# Minibinder mutations at a loop-rich site on a bacterial immunity protein

A loop tryptophan is the most distinctive residue of this site, which also offers acidic side chains and a hydrophobic stretch of another loop. The target is a bacterial Immunity MXAN-0049 protein domain-containing protein, possibly just one domain of it, and the binder is a 68-residue helical miniprotein. All structures and binding outcomes here are predictions, with no experimental measurements behind them.

Target sequence: MYWLRIACDYPNNYWFEYQHPDISGSAFSQCKSIETYEGHFFTLKSKVSENALLAYDFYYSDGPIFISPRLASLISCHDVFRTDVQLIDATVSVNEDKQQGYKIINLLREVSCIDMEASESQPILSYLPNGPRKFSKIVFKENVIENFSMARCSEYKACIIISNEFKELLSKNNMKGIEFVDPSLLI

Starting binder: SSMTIDELVKEFSPDLLYSLQSFFENRNIKGMRRVLYKFVKKKTDDSEEEIKEKVDQLVDFIVDVFNN

Predicted starting complex, target first:
């Protein structure tokens, strides 16, 4: 498995603003399906080369991650993703130019993948002892035995993990906007 | 009504903290500001200028907390 992260060179001016009349962006961090399929807006107003921006496949916002039409098509063609992700229409506007075929990628699956005894963490805020944790040292479990293509780490929900097969699929197609971290190379 | 930075921090939910952590890990300061702006606007009756000042202070607080 691999830790999937935002590309280290992802441009600062490529961050979209998410808006929905009823849904908060945090709803997409809960590993639960979203029943509202419409009204998810992503806007970017910035001096960018539109051709360079639209060459990406993963996009980031102050809400959920959304993906290019070609990546959405690739995921839709593989049944292994059916239980792991939910694709939801994203209405994308770049300097008032509307873009078609973009999808939110909402992760539905949590996998326990961090060795909490070997790892070093503490609550982000001391008065929320059962709240989110910050990690000064992350040690992944050596043998994660779960069938998944894409999931969030149960112990650290900001950590998105992918199967070796999905990593190879993304690499083969030169999908842009991400990087892969091999957990065995972390200290 | 108006709130101090300490009072606002005590109003952080686990969901907000997860979002802030994700933005910090991804080096997205702009996303952190947007989420904190919405938070302060919802919690206070502050003017736009006061909201921006508090957002700046909250960003500094969160970056310091995550960096130790």

Each trial mutates the best design so far and is compared with it.

## Trial 1: Tyr18Ile/Val35Thr

Binder Tyr18, in helix 2, rests on target Pro132, while Val35, in helix 3, grazes target Asp62. The predicted effect is strongly positive, and both mutations are carried forward.

Ile18 still meets the proline, and Thr35 has no stable contact. Binder Asp15 and Phe66 gain packing against target Gln30 and Lys134, respectively. A smaller hydrophobic residue may fit better beside the proline, but neither mutation is tested alone.

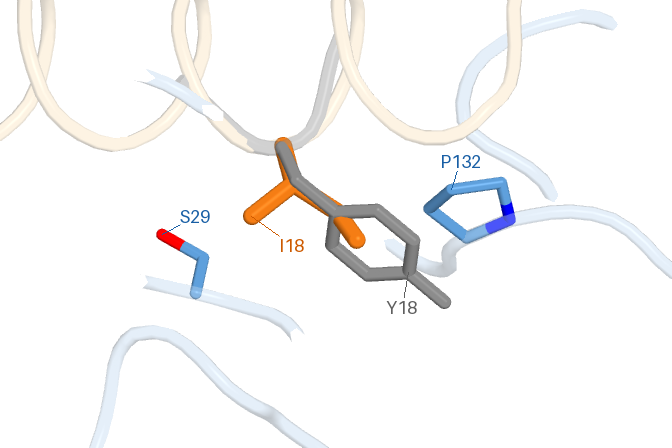
Tyr18Ile beside target Ser29 and Pro132, with the old side chain gray, the new one orange and target residues blue. Only one of the repeated predictions is pictured each time, with dashes for its possible hydrogen bonds; some don't hold up in repeat predictions, and the text doesn't count them.

## Trial 2: Phe23Gln

In binder helix 2, Phe23 lies against target Asp62. Replacing it has a positive predicted effect, so Gln23 is kept.

The glutamine hydrogen-bonds to the backbone of Asp62, which also gains a salt bridge with binder Lys38. A bulky aromatic ring is probably a poor neighbor for this charged residue.

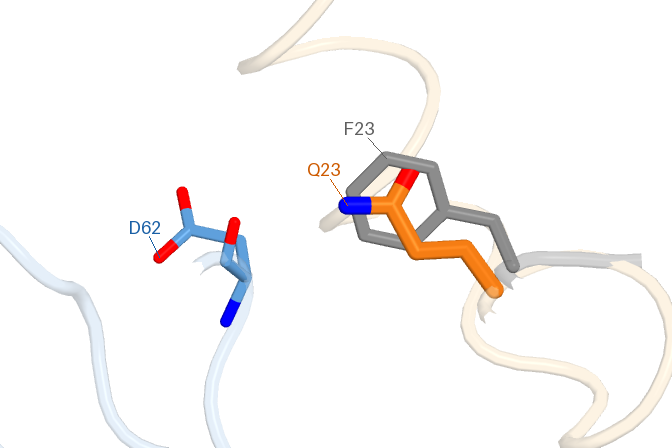
Phe23Gln next to target Asp62.

## Trial 3: Arg34Lys

Arg34, in binder helix 3, contacts target Glu17 and forms a salt bridge with target Asp62. The predicted effect is neutral, and arginine stays.

Lys34 pairs with Glu17 instead, so one salt bridge plausibly substitutes for the other.

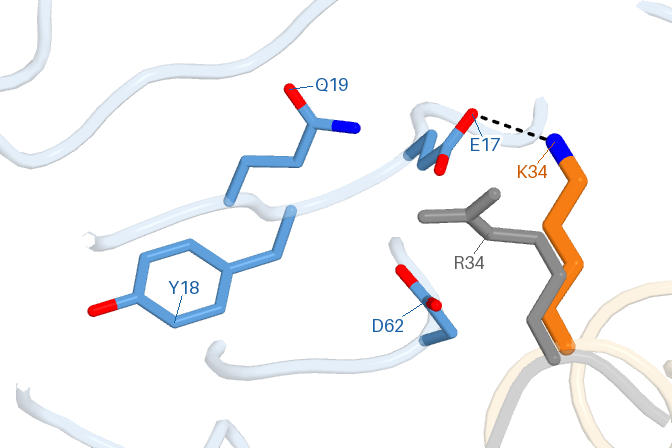
Arg34Lys among target Glu17, Tyr18, Gln19 and Asp62.

## Trial 4: Asn26Thr/Phe66Ala

Binder Asn26, at the end of helix 2, touches target Ile6 and Trp15, and Phe66, in helix 4, leans on target Ile124. Here the predicted effect is strongly negative, and the pair is dropped.

The binder can no longer be placed reliably, so its new contacts are unknown. Alanine may leave Ile124 poorly covered, or the branched threonine may disturb the helix end.

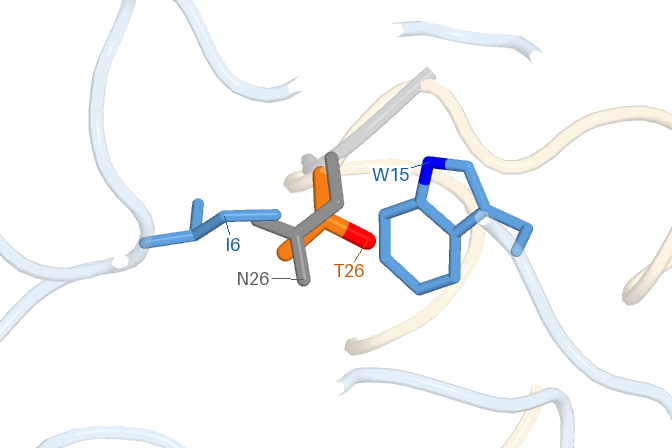
Asn26Thr with target Ile6 and Trp15.

## Trial 5: Val59Ala

Val59, in binder helix 4, makes no lasting contact with the target. Shortening it is neutral in the prediction, and valine is retained.

Ala59 also stays out of the interface, which probably accounts for the result.

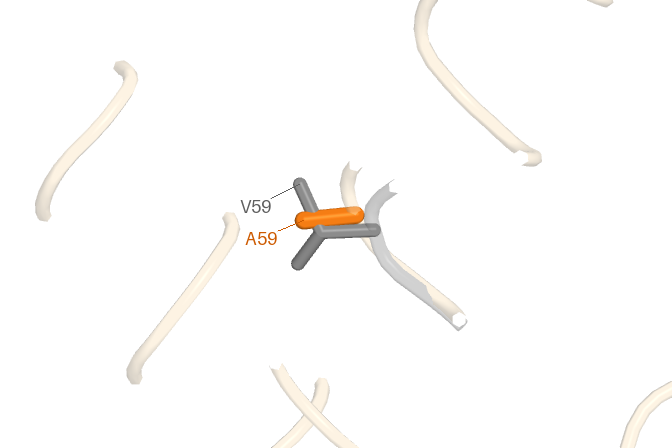
Val59Ala, with no target residue near enough to draw.

## Trial 6: Glu25Asp

Binder Glu25, in helix 2, both lies against target Tyr156 and hydrogen-bonds to it. With a neutral predicted effect, this mutation is not adopted.

The shorter Asp25 keeps the hydrogen bond but loses the packing, suggesting that glutamate's packing adds little.

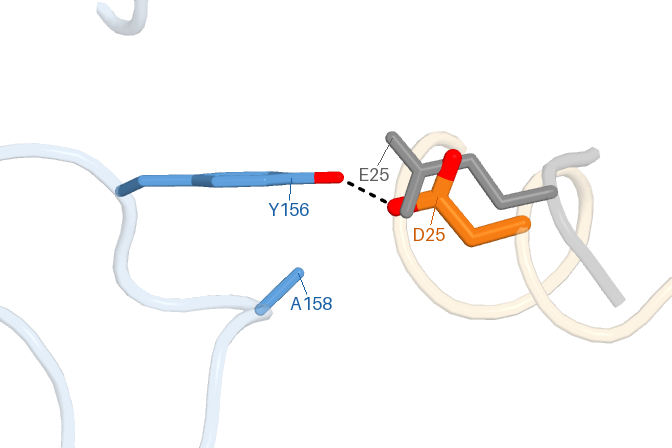
Glu25Asp near target Tyr156 and Ala158.

## Trial 7: Ser22Gln/Glu25Leu

Both positions are in binder helix 2, where Ser22 brushes target Ala158 and Glu25 engages target Tyr156. The predicted effect is positive, and this becomes the best design so far.

Gln22 sits against Ala158 and hydrogen-bonds to target Arg152, while Leu25 makes a nonpolar contact with Tyr156. Binder Arg27 replaces Asn26 against target Trp15, and binder Gln23 trades its hydrogen bond for packing on target Asp62. The gain could come from glutamine's reach, leucine's fit against the aromatic ring, or both.

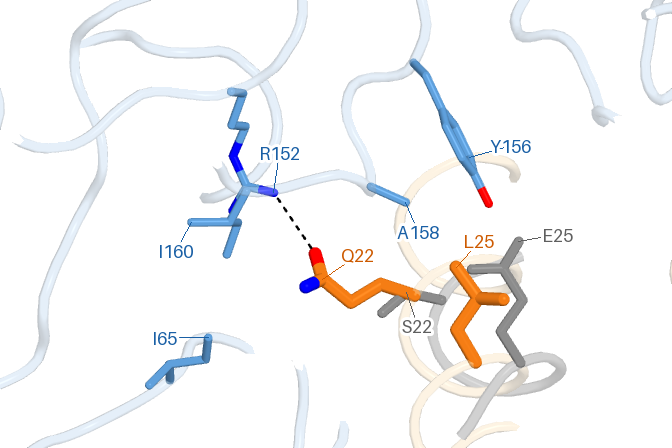
Ser22Gln/Glu25Leu with target Ile65, Arg152, Tyr156, Ala158 and Ile160.

## Trial 8: Gln22Ser/Phe24Met

Binder Gln22 contacts target Arg152 and Ala158, whereas Phe24, also in helix 2, has no consistent target partner. The pair has a negative predicted effect and is discarded.

Ser22 loses the hydrogen bond and scarcely reaches Ala158, Met24 remains off the target, and binder Arg27 stops resting on target Trp15. The lost contacts may matter, but Phe24 could also support the binder's own fold.

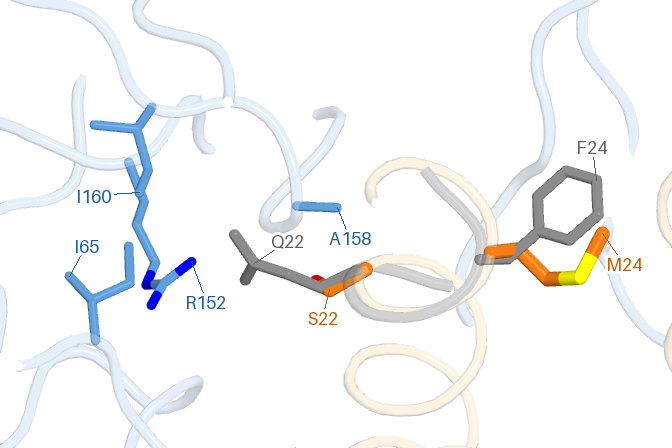
Gln22Ser/Phe24Met with target Ile65, Arg152, Ala158 and Ile160.

## Trial 9: Leu16Ile/Asn26His

Within binder helix 2, Leu16 skims target Ser26 and Asn26 touches target Ile6. The predicted effect is neutral, so neither mutation is kept.

Ile16 remains marginal. His26 contacts target Ile6, Tyr60 and Ile65 and makes a backbone hydrogen bond to target Trp15. There appears to be room for a ring here, although the added contacts bring no net gain.

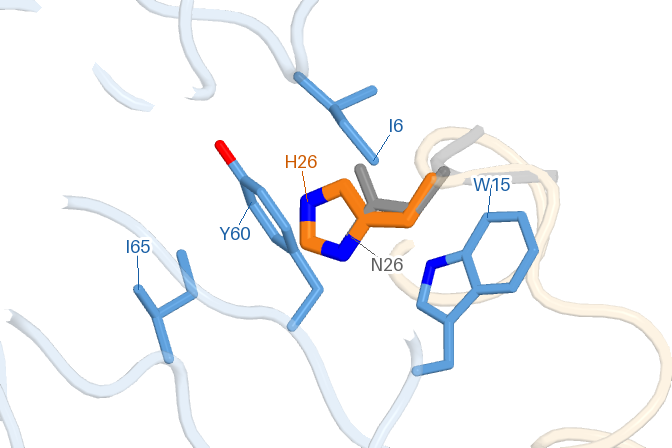
Asn26His among target Ile6, Trp15, Tyr60 and Ile65.

## Trial 10: Pro14Thr

Binder Pro14, early in helix 2, sits against target Pro132. The prediction is essentially unchanged, and proline stays.

Thr14 makes the same contact, so a small side chain may be all that this spot needs.

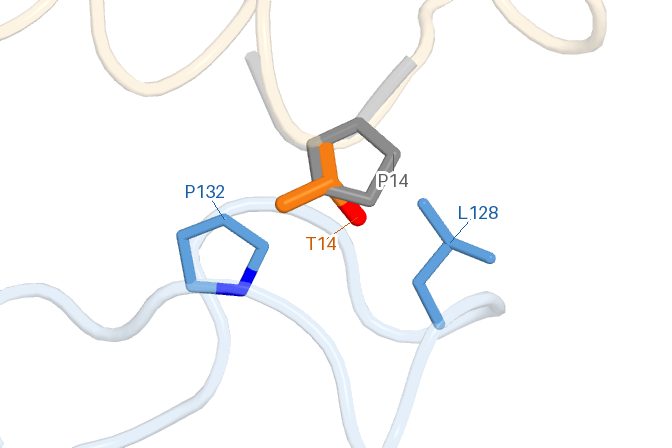
Pro14Thr beside target Leu128 and Pro132.

## Trial 11: Arg34Tyr

Binder Arg34 now touches target Glu17, hydrogen-bonds to the backbone of target Phe16 and pairs with target Asp62. Tyrosine has a neutral predicted effect and is not carried forward.

Tyr34 lies against both acidic residues, without the salt bridge or hydrogen bond. Its broad ring may compensate, which suggests that positive charge is optional here.

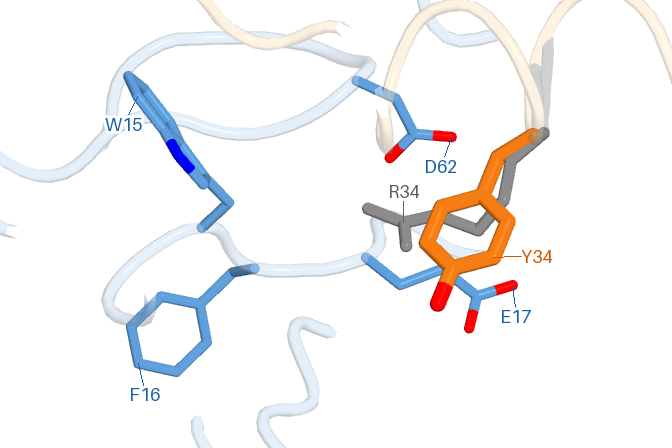
Arg34Tyr with target Trp15, Phe16, Glu17 and Asp62.

## Trial 12: Asp15Ser

Asp15, in binder helix 2, rests against target Gln30 and hydrogen-bonds to it. The predicted effect is neutral, leaving the best design so far in place.

Ser15 touches target Ser26 and Gln30 and forms a backbone hydrogen bond to target Ser29. One small polar residue seems to serve about as well as another on this polar helix.

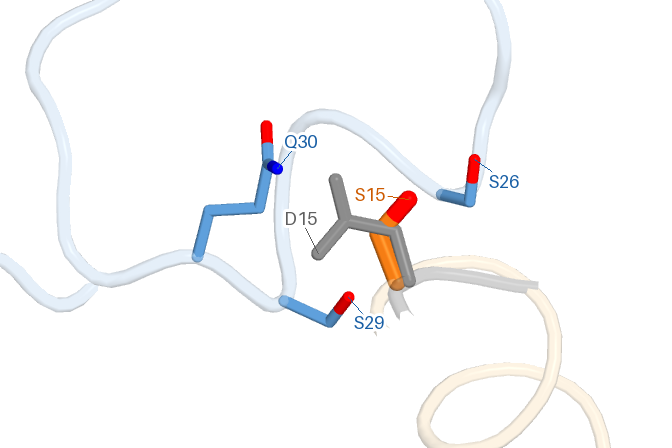
Asp15Ser facing target Ser26, Ser29 and Gln30.

## Trial 13: Leu17Met/Gly31Tyr

Binder Leu17, in helix 2, nestles among target Ile124, Leu125 and Pro132, and Gly31, in helix 3, only just reaches target Asp62. A strongly negative predicted effect rules the pair out.

Met17 keeps leucine's partners. Tyr31 presses against target Trp15, Phe16, Glu17 and Asp62 and hydrogen-bonds to the Trp15 backbone, while binder Gln23 and Arg27 lose their packing on Asp62 and Trp15, respectively. The large ring may crowd this region, though a cost from the more flexible methionine cannot be excluded.

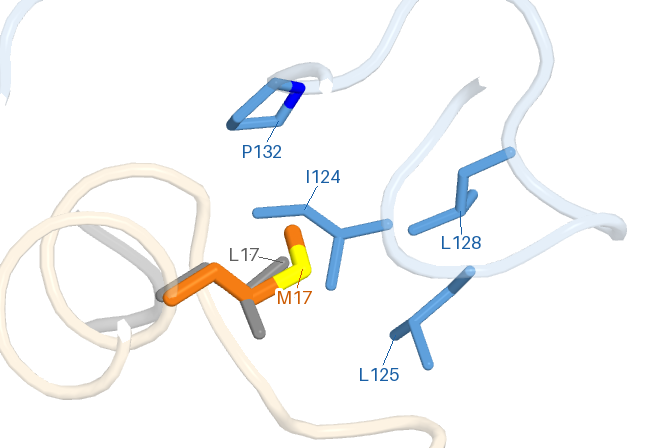
Leu17Met among target Ile124, Leu125, Leu128 and Pro132.

## Trial 14: Gln22Ser/Gln23Leu

In binder helix 2, Gln22 meets target Arg152 and Ala158, and Gln23 lies on target Asp62. Together the mutations are neutral in the prediction, and both glutamines remain.

Ser22 again gives up the hydrogen bond, while Leu23 preserves the Asp62 contact. Either leucine offsets that loss, or the bond matters little and Phe24Met lies behind the decline in trial 8.

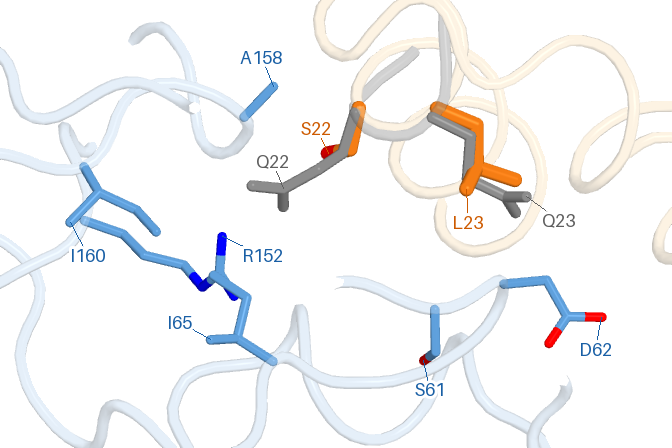
Gln22Ser/Gln23Leu with target residues including Asp62, Arg152 and Ala158.

## Trial 15: Val9Leu/Asp15Thr

Binder Val9, in helix 1, contacts target Leu125 and Tyr127, and binder Asp15 hydrogen-bonds to target Gln30. The predicted effect is neutral, and neither mutation is retained.

Leu9 loses valine's packing but makes a backbone hydrogen bond to Tyr127. Thr15 keeps the Gln30 bond and also touches target Ser26. Small losses and gains may cancel.

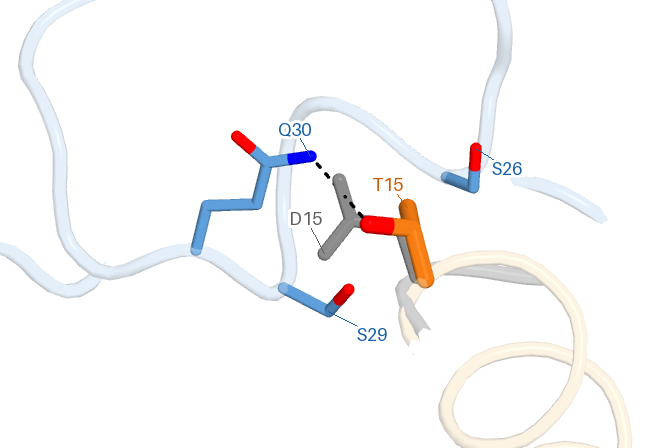
Asp15Thr beside target Ser26, Ser29 and Gln30.

## The best design overall

The trial 7 design ranks best, with a strongly positive predicted effect relative to the start and a confidently modelled interface. It carries Tyr18Ile/Ser22Gln/Phe23Gln/Glu25Leu/Val35Thr.

Final binder: SSMTIDELVKEFSPDLLISLQQQFLNRNIKGMRRTLYKFVKKKTDDSEEEIKEKVDQLVDFIVDVFNN

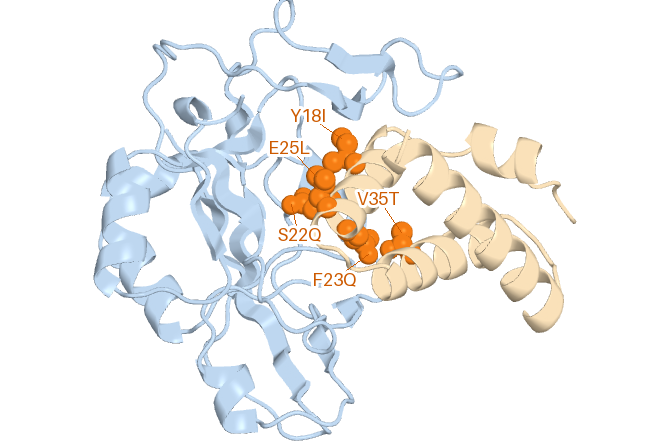
The final complex, with the target pale blue, the binder pale orange and side chains that differ from the start as orange spheres.

## What this target wants from a binder

The predictions favor hydrophobic cover for target Ile124, Leu125 and Pro132, supplied by binder Val9, Phe12, Leu17, Ile18, Phe61, Val65 and Phe66. Ile18 is favored together with Thr35, and Leu25 on target Tyr156 together with Gln22 reaching target Arg152.

Beside target Asp62, the predictions prefer glutamine to phenylalanine at binder position 23, the only gain traced to a single mutation. Binder Arg34 and Lys38 provide salt bridges there, although position 34 also accepts lysine or tyrosine. Small polar residues suit binder position 15, opposite target Gln30.

The combinations to avoid are Asn26Thr/Phe66Ala, Leu17Met/Gly31Tyr and, less severely, Gln22Ser/Phe24Met. They suggest keeping the binder's phenylalanines at positions 24 and 66 and leaving position 31 small, though none of these is tested alone. Extra contacts do not by themselves improve predicted binding.